# Side chains at the interface between a nanobody and a ParE-like toxin

The target is a type II bacterial toxin-antitoxin system ParE-like toxin domain-containing protein.

Target sequence: MIEVCQSNGFRRAYKRLNPNQKADVDDAVSAIVQDPTQGEAKRGDLAGVFVYKFQCVGSRFLLAYEYDPQTRRLLLVGAHENFYRDLKR

Starting nanobody (VHH), numbered sequentially along the chain: QVQLVESGGGLVQPGGSLRLSCVASGFTFSDNENYAMGWFRQAPGKEREGLSRIHFLLGGSTSYSDSVKGRFTISRDNAKNTVYLQMNSLKPEDTAVYYCARGDYYVGGRWTYDYWGQGTQVTVSS

Here is the predicted structure of the unmutated complex.
């Protein structure tokens, strides 16, 4: 079974979403749990991080995560503005 | 084997309410599993329409099609291994066979539903 872990940053971002946004985020998480290679591999100071782009209630959202064969670690979710600044914190 | 059995359909007057049940067997509902369950309907001569979905991963989020949002509510009871569809303010155009389904794969922006019930008839008429 694939284990899904959530960072504190992800937990806080997810908690602020409304119910419709949470549904779209849950879909995105399901996608990367099933196939984690769908995200774009990042480089530099974000090496090892992947970012999956998806539509969330009519807006472009990003899902940042790390993975190995047994786990998916959810790092952050949110709109594109300030996403990479917040991810680096 | 996964089996889904719908019940609770019937004849109802416009403005009325029904609650559909979908009892699952062959698996046990638990949280943090990567699948979703949904309700669908199909009227004669029409394509099958997705109505609502509930996730079993993360916070158990729900979503609805525009045609039923505000009138229908999906829920689940893990102890009874059952998903519900509460249907309020029913209209003649809600007349259809209603199906529950389980989807294990989210690919290309869509869930792929591989397990289906046999359906329950809902008729909204005076």
């Amino acid at each position: 079974m694939i284990e899904v872990c959530q960072s504190n940053g992800f937990r806080r971002a997810y908690k602020r979403l409304n119910p419709n946004q949470k549904a779209d985020v849950d879909d995105a998480v399901s996608a990367i749990v099933q196939d984690p290679t769908q995200g774009e591999a990042k480089r530099g100071d974000l090496a090892g991080v992947f970012v999956y782009k998806f539509q969330c209630v009519g807006s472009r959202f990003l899902l940042a995560y790390e993975y190995d064969p047994q786990t998916r670690r959810l790092l952050l979710v949110g709109a594109h503005e300030n996403f990479y600044r917040d991810l680096k914190r | 084997q996964v089996q889904l059995v719908e019940s609770g359909g019937g004849l109802v007057q416009p403005g009325g309410s029904l609650r559909l049940s979908c009892v699952a067997s062959g698996f046990t509902f638990s949280d943090n599993e990567n699948y979703a369950m949904g309700w669908f309907r199909q009227a004669p001569g029409k394509e099958r329409e997705g109505l609502s979905r509930i996730h079993f991963l993360l916070g158990g989020s729900t979503s609805y099609s525009d045609s039923v949002k505000g009138r229908f509510t999906i829920s689940r009871d893990n102890a009874k291994n059952t998903v519900y569809l509460q249907m309020n303010s029913l209209k003649p155009e809600d007349t259809a066979v209603y199906y529950c389904a389980r989807g294990d794969y989210y690919v290309g922006g869509r869930w792929t539903y591989d397990y289906w019930g046999q359906g329950t008839q809902v008729t909204v008429s005076s």

All structures and binding effects here are computed predictions, with no experimental measurement behind them.

## CDR2 and the acidic face of the target helix

In the binder's CDR2, H55 lies against target D26 and hydrogen-bonds to D27; binder D114 has no steady contact. Does H55→R + D114→S give better predicted affinity than the starting parent has?

Prediction: No, poorer affinity. No reliable pose emerges, so contacts cannot tell us which substitution is responsible.

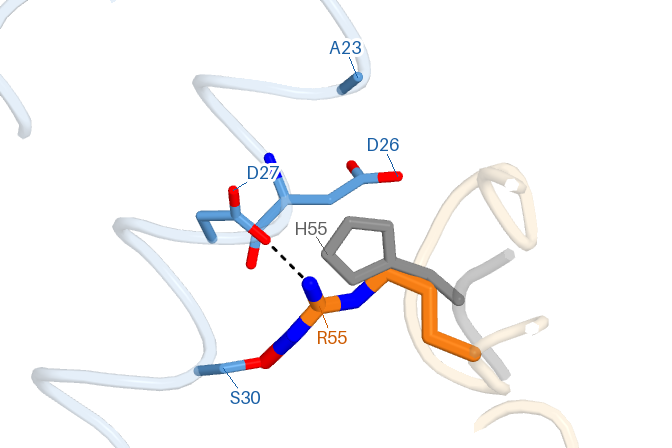
H55→R, with the old side chain gray, the new one orange and target A23, D26, D27 and S30 blue. Throughout, dashed lines are the polar contacts of just the one model drawn; the text goes by what most predictions agree on, which may be fewer bonds.

True or false: H55→S alone, replacing that same partner of target D26 and D27, would favor binding?

Prediction: False; it would disfavor binding. The pose is uncertain, but serine may be too short to replace the ring's contacts.

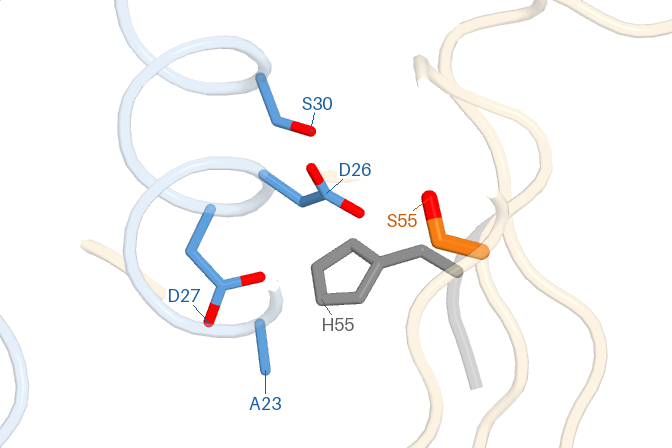
H55→S beside target A23, D26, D27 and S30.

Binder S61 touches target K22 and A23 and hydrogen-bonds to D26 through both backbone and side chain. In CDR3, W111 hydrogen-bonds to target D27 and rests on S30. Is S61→E + W111→Y a weaker or stronger partner?

Prediction: Much weaker, it appears, with no dependable placement. Glutamate could be repelled by target D26, although the tryptophan substitution may matter as much.

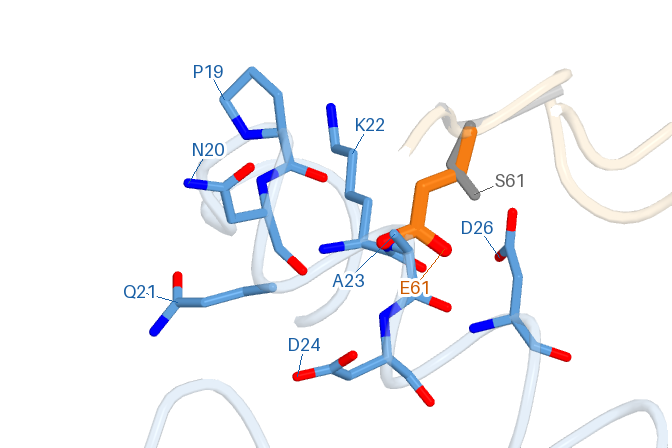
S61→E, laid onto the parent's pose, near target K22, A23, D24 and D26.

Does S61→G, removing the hydroxyl that bonds to target D26, improve affinity?

Prediction: No, poorer affinity. The docking is unresolved; losing that bond and loosening the loop are both plausible costs.

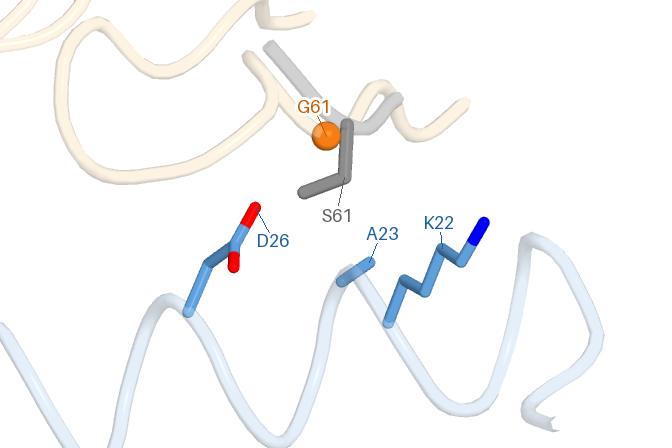
S61→G beside target K22, A23 and D26.

## Contacts across the three loops

True or false: W111→N, replacing the ring that meets target D27 and S30, would favor binding?

Prediction: False; it would strongly disfavor binding. No convincing complex forms. Asparagine can still donate a hydrogen bond, which suggests that tryptophan's reach and broad surface matter.

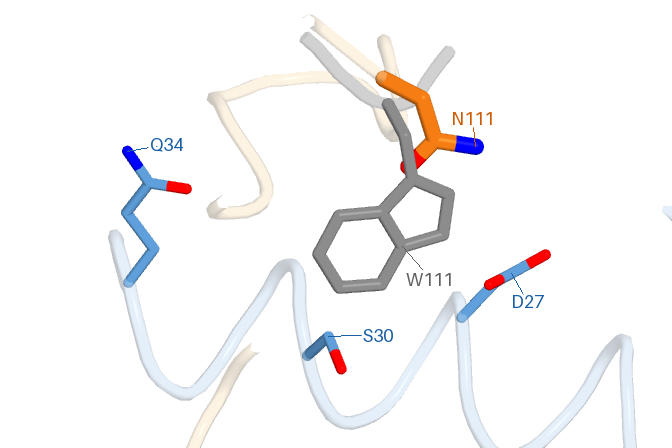
W111→N beside target D27, S30 and Q34.

Binder L58 nestles among target Q6, Y14, D26 and V29. Binder Y106 lies over target D27 and A31, its backbone bonding to Q34. Is L58→Y + Y106→H a weaker or stronger partner?

Prediction: Far weaker, it appears, and without a settled pose. Tyrosine might crowd the leucine's site and histidine might cover less of the helix, but this pair cannot separate the two.

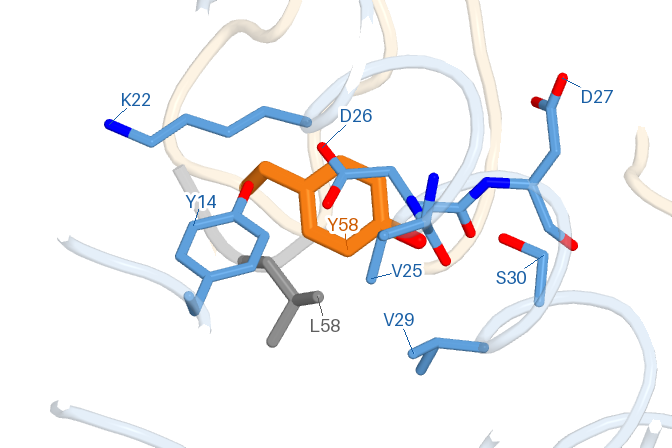
L58→Y, laid onto the parent's pose, near target Y14, D26 and V29.

In CDR1, N34 hydrogen-bonds to the backbone and side chain of target S30 and touches V33. Does N34→D + Y106→G, which also removes the ring over target D27 and A31, improve affinity?

Prediction: No, poorer affinity. The binder cannot be placed reliably. Either the lost amide donor or the lost ring could be responsible.

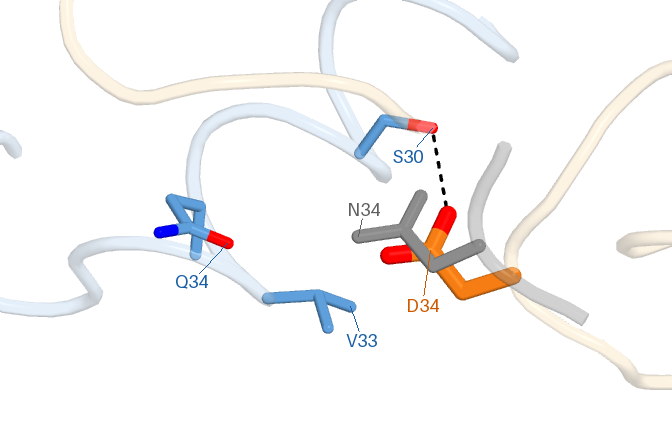
N34→D beside target S30, V33 and Q34.

Binder G60 only grazes target D26, to which its neighbor S61 hydrogen-bonds. True or false: G60→L + S61→P would favor binding?

Prediction: False; it would greatly disfavor binding. The geometry is uncertain, but proline has neither a backbone NH nor a hydroxyl, and leucine may strain a turn suited to glycine.

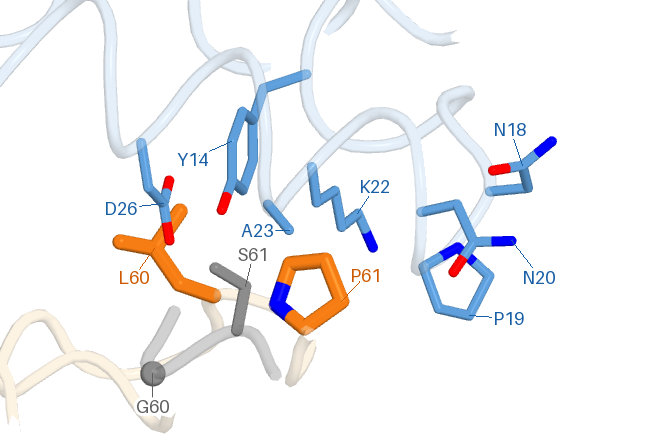
G60→L + S61→P, laid onto the parent's pose, near target K22, A23 and D26.

Is W111→T, with a small branched residue replacing the ring at target D27 and S30, a weaker or stronger partner?

Prediction: Weaker, it appears, again with no clear pose. Like asparagine, threonine probably cannot span what tryptophan covers.

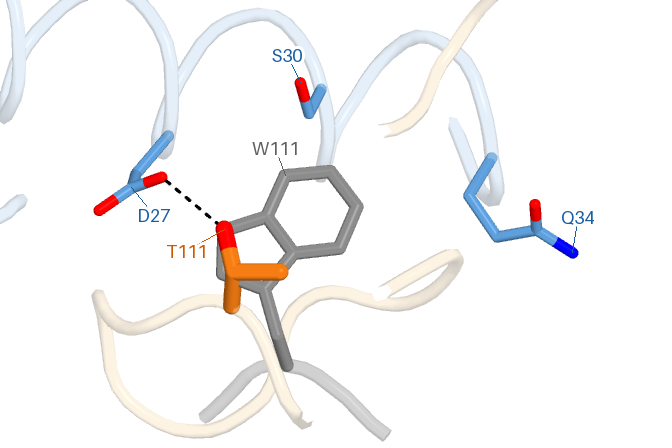
W111→T beside target D27, S30 and Q34.

Binder A36 makes no steady target contact, while H55 meets target D26 and D27. Does A36→V + H55→R improve affinity?

Prediction: Yes, far better affinity, and this variant becomes the parent. R55 forms a salt bridge with target D27, bonds to the backbone of A23 and lies along A23 and D26. Binder R53 gives up its own bridge to target D27, and binder L57 now reaches target S30.

Arginine's length and charge seem to suit this acidic patch. Yet the same arginine fared worse alongside D114→S, so its context matters: V36 may support the loops, or losing D114 may have been costly.

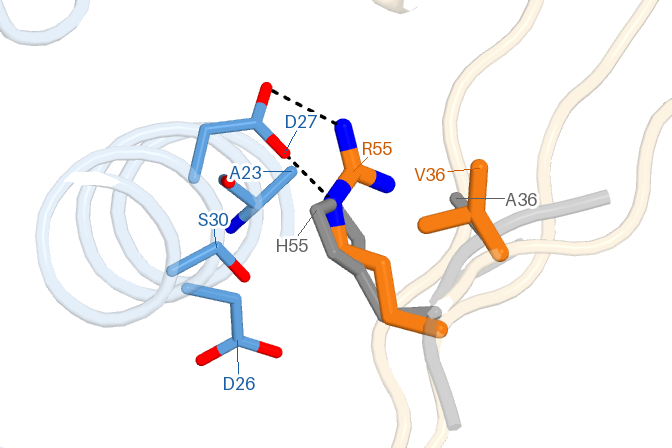
A36→V + H55→R with target A23, D26, D27 and S30.

## Loop positions at the edge of the interface

True or false: G60→Y, enlarging a residue that only brushes target D26, would favor binding?

Prediction: False; it would strongly disfavor binding. Tyrosine finds no steady contact. Binder R55 shifts from target A23 toward new bonds with D26 and S30, binder R53 regains its salt bridge, and binder N34 loses its packing against target S30 and V33. Glycine probably permits a loop shape that positions the other residues.

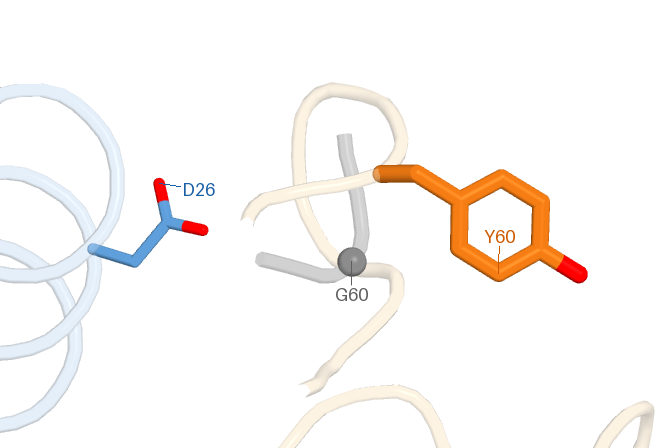
G60→Y beside target D26.

Binder D104 hydrogen-bonds to target Q34 through its backbone. Is D104→S a weaker or stronger partner?

Prediction: Stronger, it appears, and S104 is carried forward. The backbone bond survives; binder L57 gains contact with target V29, while binder S61 leaves target K22. Removing a negative charge near an acidic helix may help, though the local contact does not explain the gain.

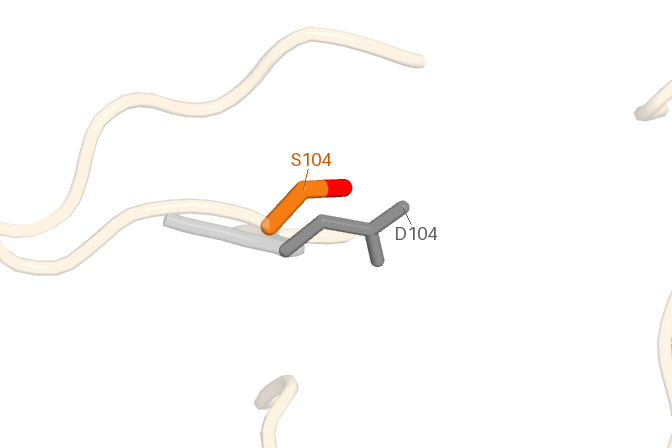
D104→S, with no target residue close enough to be drawn.

In CDR1, N32 has no steady contact with the target. Does N32→G improve affinity?

Prediction: Yes, better affinity, and G32 joins the parent. It merely skims target M1, too little to explain the result. Extra backbone freedom may let CDR1 settle more comfortably.

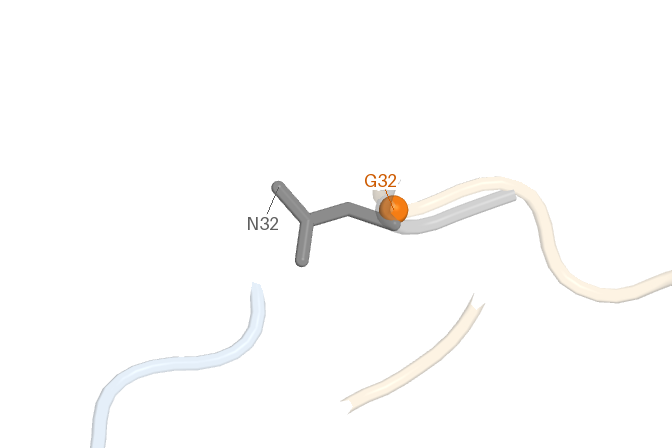
N32→G, with no target residue near enough to be shown.

## Packing along the helix from A23 to Q34

Binder Y106 still covers target D27 and A31, with a backbone bond to Q34. True or false: Y106→H alone would favor binding?

Prediction: False; it would sharply disfavor binding. Histidine holds no steady contact, binder S104 loses target Q34, and binder W111 loses target D27. Binder Y105 moves onto target S30 and A31, suggesting that the ring at 106 organizes CDR3 as a whole.

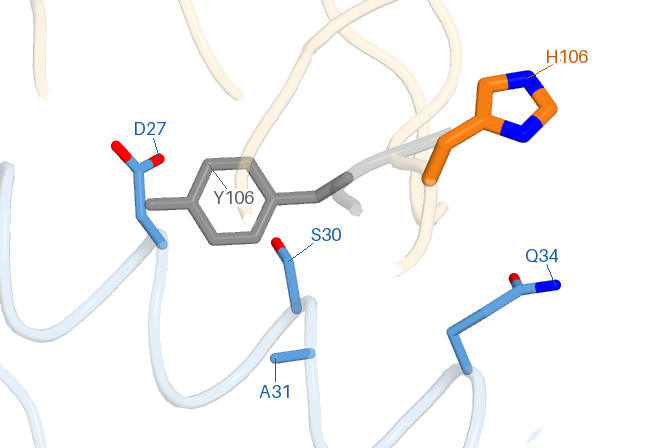
Y106→H beside target D27, S30, A31 and Q34.

Binder R55 lies along target A23 and D26 and pairs with D27; binder Y105 just reaches target Q34. Is R55→F + Y105→E a weaker or stronger partner?

Prediction: Much weaker, it appears. F55 touches the same target residues but cannot form a salt bridge. Binder R53 resumes that role, while W111 loses its packing against target D27. E105 stays peripheral, so losing arginine is the likelier cause, though the added negative charge could contribute.

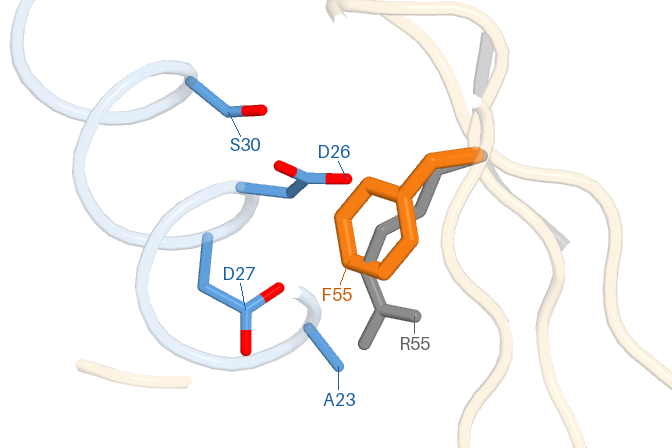
R55→F beside target A23, D26, D27 and S30.

Does Y105→R + Y106→F, replacing both the tyrosine that grazes target Q34 and the one over D27 and A31, improve affinity?

Prediction: No, about equal affinity, so the parent stays. R105 remains marginal. F106 keeps target D27 and the backbone bond to Q34, but loses A31. The hydroxyl at 106 seems dispensable, unless the substitutions offset each other.

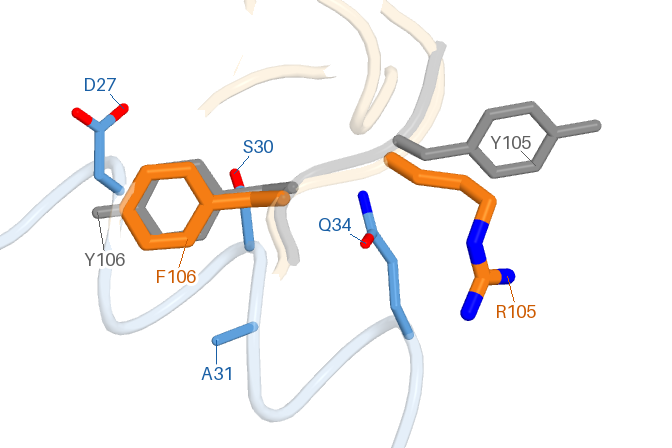
Y105→R + Y106→F beside target D27, S30, A31 and Q34.

Binder N34 now bonds to target S30 and touches S30, V33 and Q34, while binder R55 bridges to target D27. True or false: N34→D + R55→S would favor binding?

Prediction: False; it would heavily disfavor binding. D34 retains only target V33, and S55 only hydrogen-bonds to target D26. Binder R53 again takes over the salt bridge. Both substituted sites lose contacts, so both may contribute.

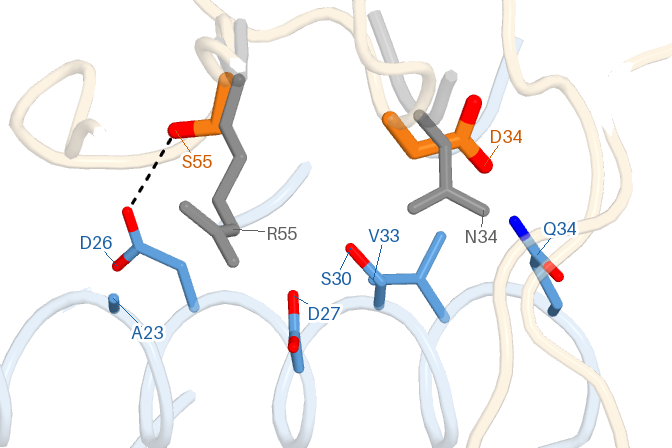
N34→D + R55→S with target D26, D27, S30 and V33.

Binder L57 rests against target V29 and S30. Is L57→H a weaker or stronger partner?

Prediction: Far weaker, it appears. Histidine still touches target V29 and even adds hydrogen bonds to S30 and the backbone of D26, so the contacts alone do not explain the loss. Those bonds may fail to repay the cost of stripping water from a polar ring.

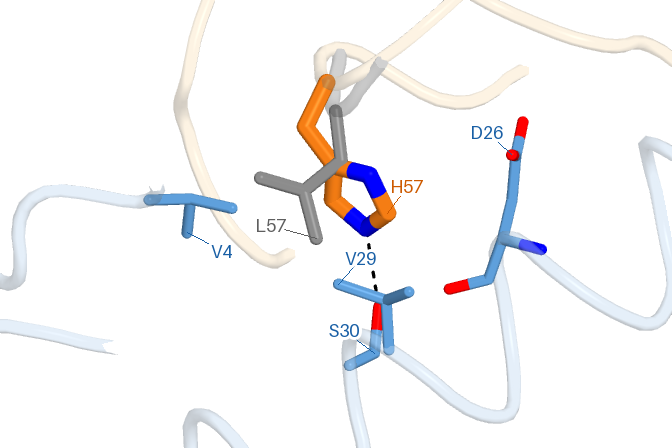
L57→H beside target V4, D26, V29 and S30.

## The whole interface

The best design carries N32→G + A36→V + H55→R + D104→S. It is predicted to bind far better than the start, with a confidently modelled interface.

Its sequence: QVQLVESGGGLVQPGGSLRLSCVASGFTFSDGENYVMGWFRQAPGKEREGLSRIRFLLGGSTSYSDSVKGRFTISRDNAKNTVYLQMNSLKPEDTAVYYCARGSYYVGGRWTYDYWGQGTQVTVSS

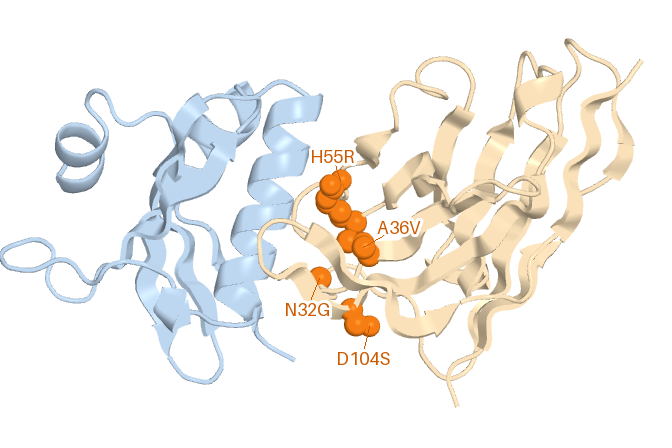
The final complex, with the target pale blue, the binder pale orange and side chains that differ from the start as orange spheres.

The predictions favor a binder that meets target D26 and D27 with positive charge and hydrogen-bond donors: arginine at 55 (accompanied by valine at 36), serine at 61 and tryptophan at 111. Leucines at binder positions 57 and 58 cover the patch around target V29, with L58 reaching target F10 and Y14. Toward target S30 and Q34, the models favor asparagine at 34 and tyrosine, or perhaps phenylalanine, at 106. At the edges they prefer small residues: glycine at 32 and 60, and serine at 104.

The predictions argue against shrinking binder residues 61 or 111, adding bulk at 60, or placing histidine at 57 or 106. Every variant that adds an acidic residue also has poorer predicted binding, although each carries a second substitution. Extra hydrogen bonds alone are no reason to expect better affinity when they replace a well-suited nonpolar side chain.